Student: What sort of surface does this minibinder cover? Its target is a phage-related protein from Gammaproteobacteria.

Target sequence: MQIFCLAANNNESTPTSSSLCDFMQHISTKLASAIEKKFRAYQALNDIYTCNSLKILNPKIWGYKGTIYKLRVDSGKESARILFMRDKNKDIIVLHAFLKKTRKTPKKDADIAMQNFTAACNGAKLQSLFTE

Starting binder, 71 residues: NEISEYVNKNEETISEETLKIFIVILLIEAFSKGKISEEDFIEFLSYVEFGPDPEMEFYFDLFDYLNPLLN

Folding the sequences together gives this model.
């Protein structure tokens, strides 16, 4: 099982690092380690269905076709949500991440995940999420 | 809709139990007015009553979906 994110898109007019990379650099080291530990555990088990912290963005509620998973990762008083999909090879493509500050999923974060879901399904370039 | 106004006004304080009751009432209203299909009604009601440990986030997501249908 490999863990990907969307690559920076050099075909766009903006020079970018991935927004997910920016998120990972701007959160606490404790939370970043907890997120990596969770995905490394999924790789070691070759399975994601072992805990109740994994939910979905309901496709009927949000108006898309497919499955976007929502993973909760807590560290101290911080709570992150990691939005990801599975590809045909059962590899993970992380679409978006955000810090949870309200009782709701923010529409802007769900919209970003759904836009990236569509891009990934249409063959957007991928990169490894974590360096070896 | 008085339920929708209450939920919007009390978003940070509403209890899970109260929100679940209001969601069921809104689901019944949406189905009775033909705003959602029977299949969707049964599916959403199943998640609310018997779903695998839904978080408050799901209840609010469903409220935000139903509320515009009933305005």
């Amino acid at each position: 099982m490999q863990i990907f994110c969307l690559a920076a898109n050099n075909n766009e007019s903006t020079p970018t690092s991935s927004s997910l990379c920016d998120f990972m650099q701007h959160i606490s080291t404790k939370l970043a380690s907890a997120i990596e530990k969770k995905f490394r555990a999924y790789q070691a088990l070759n399975d994601i269905y072992t805990c109740n912290s994994l939910k979905i963005l309901n496709p009927k509620i949000w108006g898309y076709k497919g499955t976007i998973y929502k993973l909760r990762v807590d560290s101290g008083k911080e709570s992150a949500r990691i939005l990801f999909m599975r590809d045909k090879n059962k590899d993970i493509i992380v679409l978006h991440a955000f810090l949870k500050k309200t009782r709701k999923t923010p529409k802007k974060d769900a919209d970003i995940a759904m836009q990236n879901f569509t891009a990934a399904c249409n063959g957007a370039k991928l990169q490894s999420l974590f360096t070896e | 809709n008085e339920i929708s106004e209450y939920v919007n006004k009390n978003e940070e304080t509403i209890s899970e139990e109260t929100l679940k009751i209001f969601i069921v009432i809104l689901l019944i209203e949406a189905f009775s007015k033909g705003k959602i299909s029977e299949e969707d009604f049964i599916e959403f009601l199943s998640y609310v009553e018997f779903g695998p440990d839904p978080e408050m986030e799901f209840y609010f997501d469903l409220f935000d979906y139903l509320n515009p249908l009933l305005n």

Tutor: It covers a positively charged patch, rich in lysine and arginine, that also presents an isoleucine and a tryptophan. Every structure and outcome here comes from computational prediction, with nothing measured in an assay. Each step mutates the incumbent, the best design so far, and is compared with it.

Student: What does E12R do in the binder's early loop?

Tutor: Predicted affinity is essentially unchanged, so the starting design stays. Both residues hydrogen-bond to target R103 through their backbone, which may explain why reversing the side chain's charge is tolerated. Binder D61 also gains a hydrogen bond to target T105.

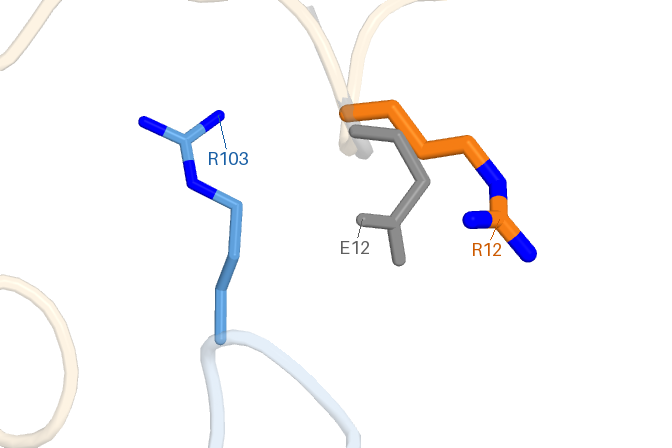
E12R is shown beside target R103, with the old side chain gray, the new one orange and the target residue blue. Dashes in these pictures mark polar contacts in a single prediction; the discussion ignores those that don't recur across predictions.

Student: And E11D together with L62F?

Tutor: Predicted affinity decreases. The shorter D11 keeps its backbone bond to target R103 but loses the salt bridge and packing with target K104. In helix 4, F62 still meets target I61, while binder F44 and D61 lose contact with it. Either short reach or crowding could be responsible.

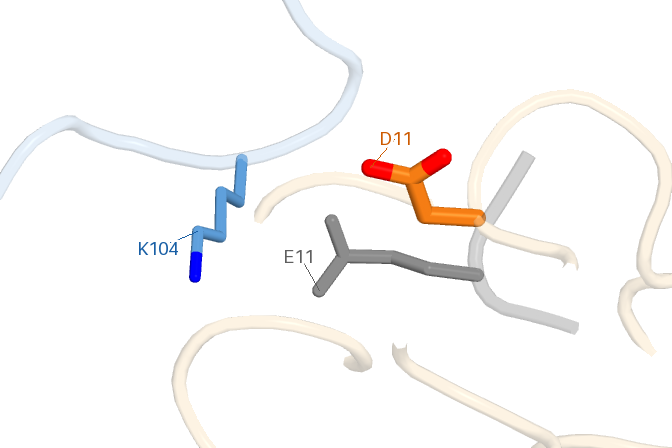
E11D is shown with target K104.

Student: How about E43K with D53L?

Tutor: Predicted affinity decreases sharply, and no reliable binding arrangement emerges. E43 in helix 3 normally pairs with target K60, so a lysine could be repelled. The loop residue D53 bonds to target K55 through its backbone, and leucine removes a negative charge nearby. Their effects can't be separated.

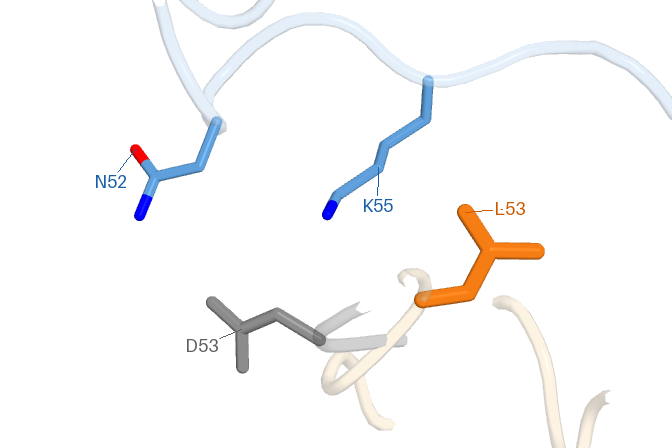
D53L is shown with target N52 and K55, the variant overlaid on the earlier design's pose.

Student: What happens with D61P?

Tutor: There is a large decrease in predicted affinity. Binder D61 rests against target I61 and W62, whereas the variant cannot be placed with confidence. Proline lacks the backbone hydrogen that a helix relies on, so it probably distorts helix 4.

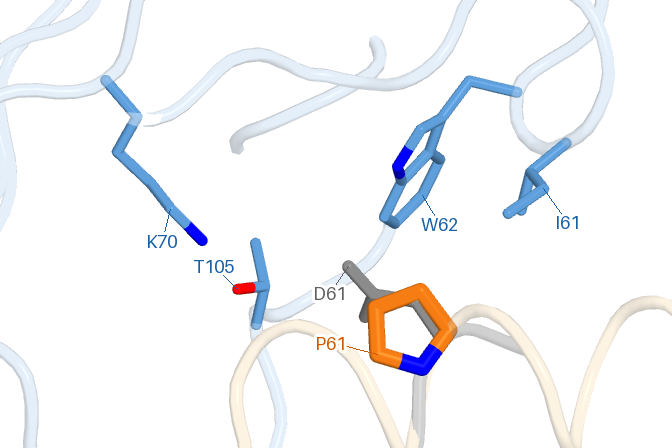
D61P is shown among target I61, W62, K70 and T105.

Student: What about I14E with D64Y?

Tutor: Predicted affinity decreases steeply, leaving the binder's position uncertain. In the incumbent, the loop backbone at I14 bonds to target R103, and D64 in helix 4 forms a salt bridge with target K104. Tyrosine cannot supply that charge, and glutamate might unsettle the loop.

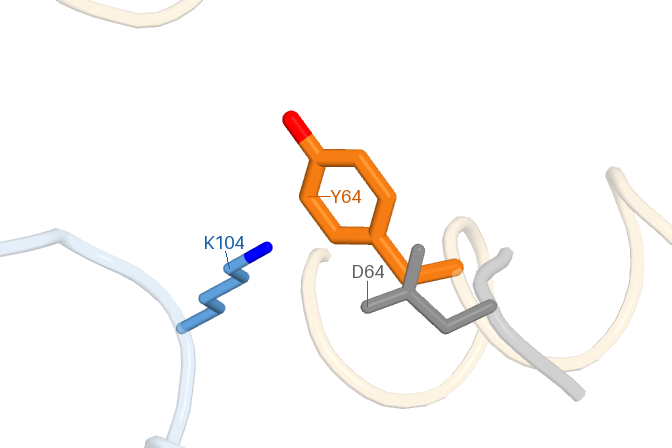
D64Y is shown near target K104.

Student: Suppose D64Y comes with F60A instead?

Tutor: That pair decreases predicted affinity. In helix 4, A60 still touches target R103 and K104, though with a much smaller side chain. Y64 lies against target K104 without a salt bridge, and binder E11 loses its own bridge there. Since this variant still docks, I14E may have contributed to the previous result.

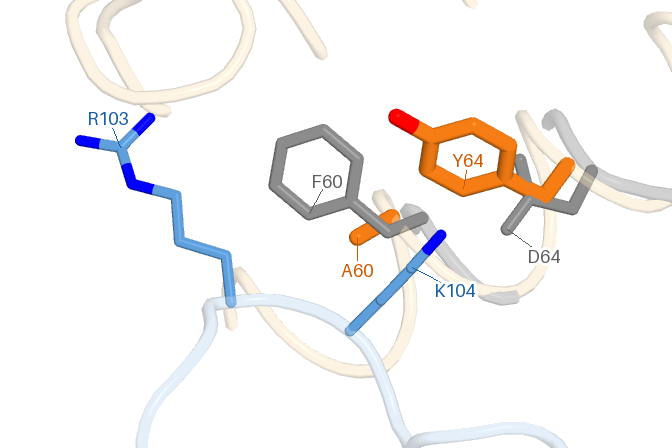
F60A and D64Y are shown with target R103 and K104.

Student: How does L62S fare?

Tutor: Predicted affinity decreases greatly, with no dependable model of the complex. Binder L62 sits against target I61, and a small polar serine probably covers that hydrophobic side chain poorly. It might also weaken the binder's own packing.

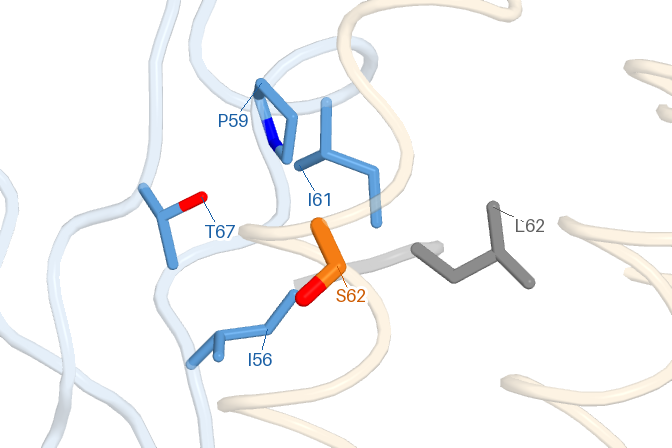
L62S is shown with target I56, P59, I61 and T67, the variant superimposed on the earlier design's pose.

Student: And D64A on its own?

Tutor: Predicted affinity decreases, so the starting design remains the incumbent. The salt bridge to target K104 disappears, and alanine makes no lasting contact in its place. Neighbouring contacts shift too, but this single mutation suggests that the acid at binder position 64 is useful.

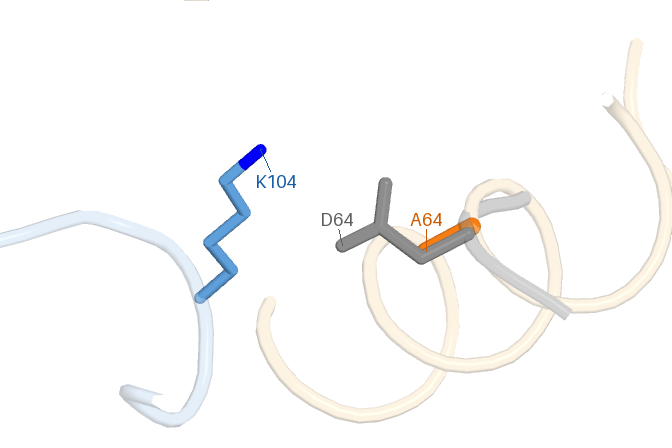
D64A is shown beside target K104.

Student: What does E55D do, in the loop before helix 4?

Tutor: It increases predicted affinity, and the variant becomes the incumbent. Binder E55 lies against target K55, while D55 only grazes it. Aspartate keeps the charge on a shorter, less flexible side chain, which may suit this loop, but the contacts don't explain the gain.

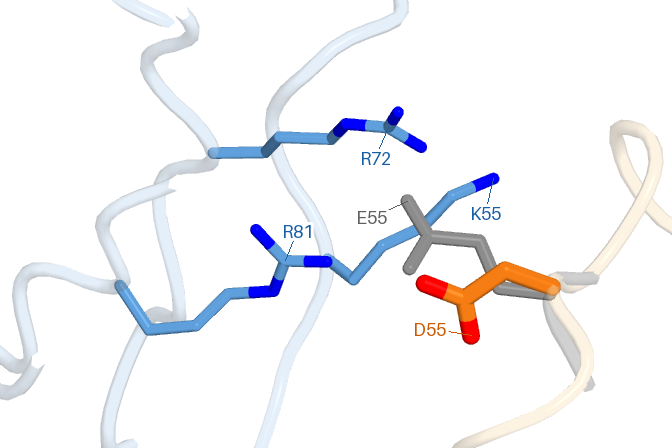
E55D is shown with target K55, R72 and R81.

Student: What comes of E11I plus L26Y?

Tutor: Predicted affinity increases, and both mutations are carried forward. I11 keeps the backbone bond to target R103 and trades a salt bridge with target K104 for packing, plausibly along the lysine's hydrocarbon stem. Binder E12 gains contact with target T102 and a hydrogen bond to the backbone of target R103. Position 26, in helix 2, has no stable target contact before or after. This step alone can't divide the credit.

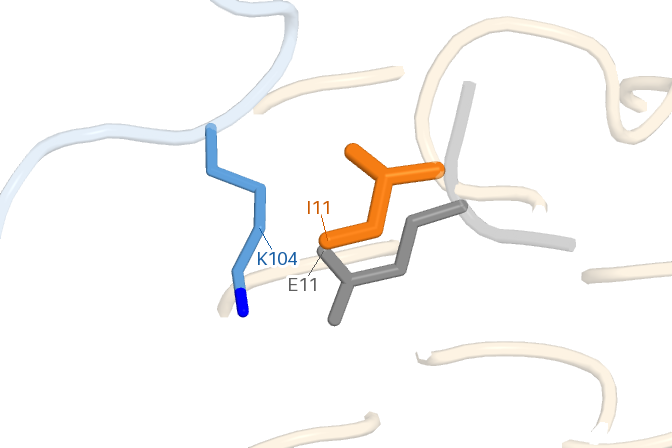
E11I is shown next to target K104.

Student: And E57D combined with Y65Q?

Tutor: A large decrease in predicted affinity follows, and the docking becomes unreliable. Binder E57 bridges to target K70, R81 and K100, a cluster that aspartate may be too short to span. Glutamine also removes the ring that binder Y65 lays against target I61. Either change to helix 4 could matter.

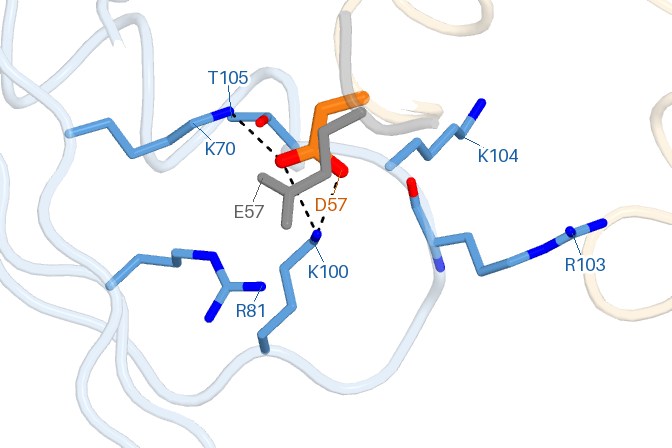
E57D is shown among target K70, R81, K100, R103, K104 and T105.

Student: What if I11E restores the glutamate while Y26 stays?

Tutor: Predicted affinity decreases, so I11 is kept. The salt bridge to target K104 returns, but binder E12 loses its contact with target T102 and its bond to the backbone of target R103. This isolates a benefit from isoleucine, perhaps because it seats the loop better.

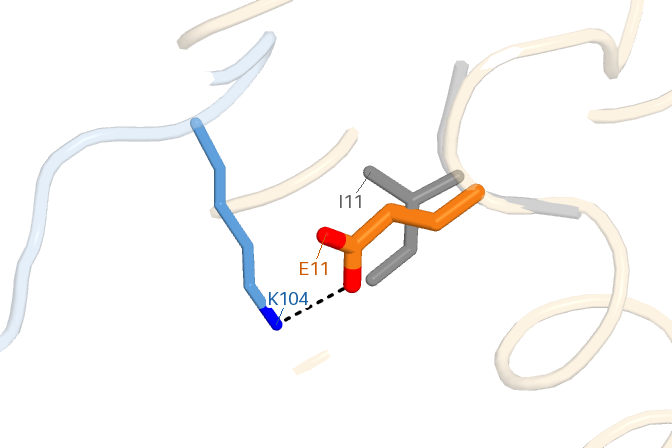
I11E is shown with target K104.

Student: And the reversal D55E?

Tutor: Predicted affinity decreases markedly. In the incumbent, D55 rests against target K55, whereas the longer glutamate forms salt bridges with target R72 and R81. Binder D61 meanwhile loses a hydrogen bond to target W62. Reaching those arginines may shift the binder unfavorably, so added salt bridges needn't mean a better interface.

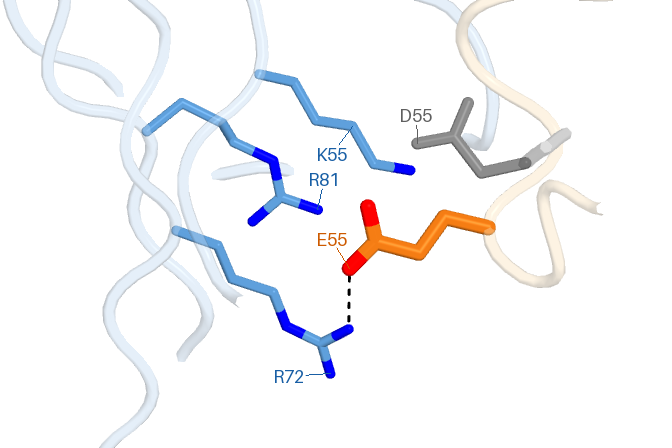
D55E is shown with target K55, R72 and R81, the old binder overlaid on the new pose.

Student: How does Y65R turn out?

Tutor: It decreases predicted affinity. R65 still touches target I61 and adds a hydrogen bond to its backbone, but binder F44 and D61 lose contact with that isoleucine. Although binder Y47 now reaches it, the rearranged packing seems a poorer fit.

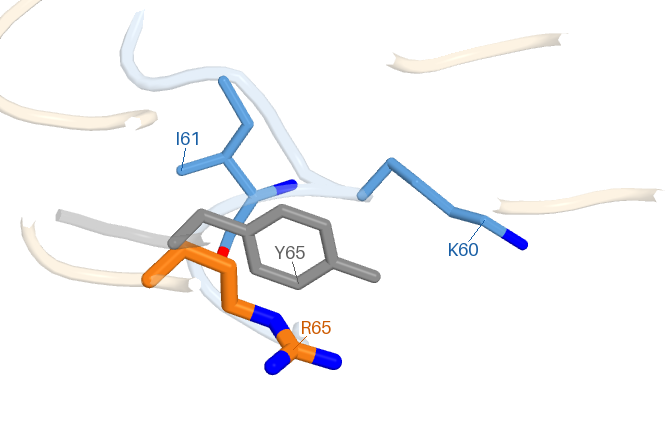
Y65R is shown beside target K60 and I61.

Student: What about F44D in helix 3?

Tutor: Predicted affinity decreases heavily, and no convincing placement remains. Binder F44 lies against target K60 and I61. An acid might seem to suit the lysine, but it removes a broad hydrophobic surface and would probably be costly to bury beside isoleucine.

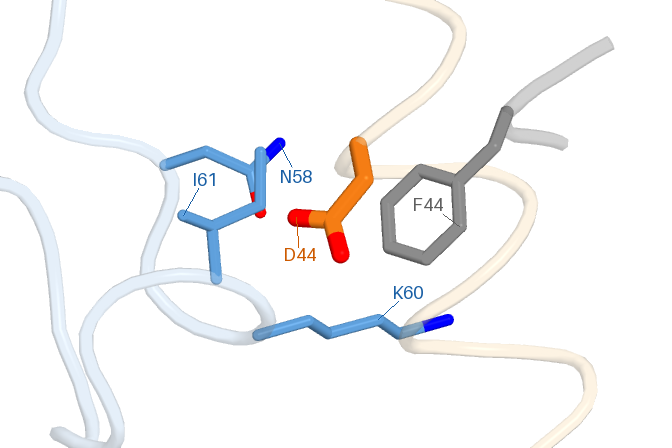
F44D is shown with target N58, K60 and I61, the variant placed on the earlier design's pose.

Student: What follows from D55P with Y65F?

Tutor: The decrease in predicted affinity is large. P55 still touches target K55, and F65 still touches target I61. However, binder D53 loses its salt bridge to that lysine, and binder D61 its contact with that isoleucine. Proline may reshape the loop, or the missing charge or tyrosine hydroxyl may matter; this pair doesn't tell us which.

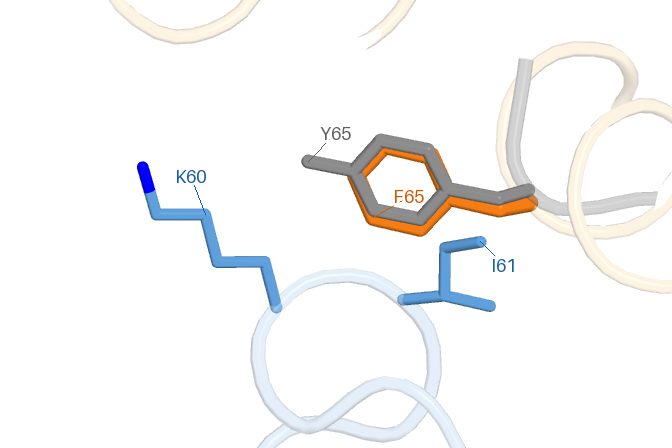
Y65F is shown with target K60 and I61.

Student: And Y47A with L69K?

Tutor: Predicted affinity increases, making this the incumbent. Y47 in helix 3 only brushes target N58, and alanine has no persistent target contact. Neither leucine nor lysine at position 69, in helix 4, has one either. The contacts leave the gain unexplained, and neither mutation can be credited alone.

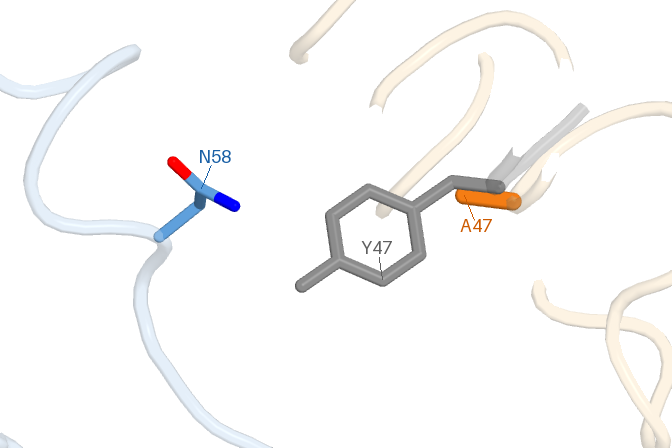
Y47A is shown near target N58.

Student: What do F31Y and F58Y do together?

Tutor: They decrease predicted affinity substantially, with no trustworthy pose. F58 in helix 4 contacts target I61, while F31 in helix 2 makes no steady contact with the target. Each mutation adds a hydroxyl, which could be unwelcome at the interface or within the binder's fold.

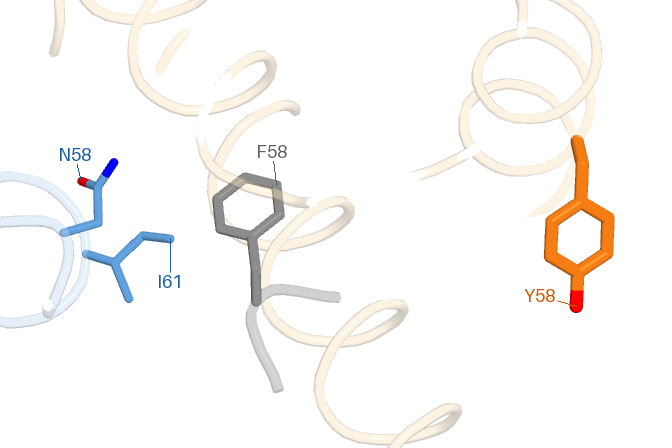
F58Y is shown with target N58 and I61, the variant overlaid on the earlier design's pose.

Student: Which design is best overall?

Tutor: The one carrying E11I, L26Y, Y47A, E55D and L69K. Its predicted affinity is far above the starting design's, and its interface is modelled with confidence.

Final binder: NEISEYVNKNIETISEETLKIFIVIYLIEAFSKGKISEEDFIEFLSAVEFGPDPDMEFYFDLFDYLNPKLN

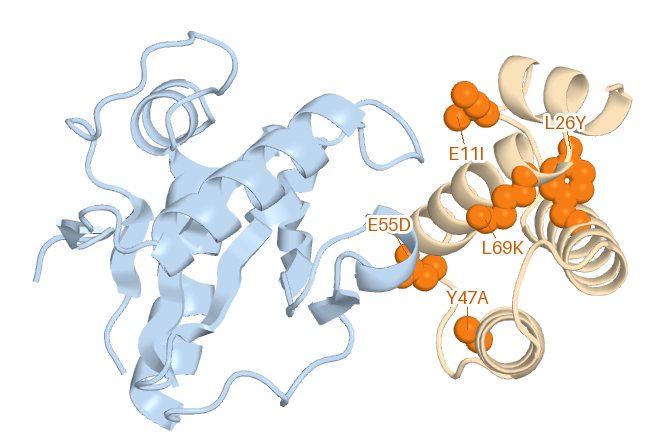
The whole final complex is shown with the target pale blue, the binder pale orange and the side chains that differ from the start as orange spheres.

Student: So what does this target want from a binder?

Tutor: The predictions favor hydrophobic cover for target I61, supplied by binder F44, F58, L62 and Y65, with binder D61 in an unbroken helix against target I61 and W62. Around that, they favor acids facing the target's basic residues: binder D40 and E43 at target K60, D53 at target K55, E57 at target K70, R81 and K100, and D64 at target K104.

In the early loop, binder positions 11, 12 and 14 hold target R103 through their backbones, with binder F60 packed alongside. Isoleucine is preferred over glutamate at binder position 11, and aspartate over glutamate at 55.

The predictions argue against small polar or charged replacements in the hydrophobic cluster, proline at binder position 61, and removing the acid at 64. They also caution against adding a salt bridge at the expense of neighbouring contacts, even on so positive a surface.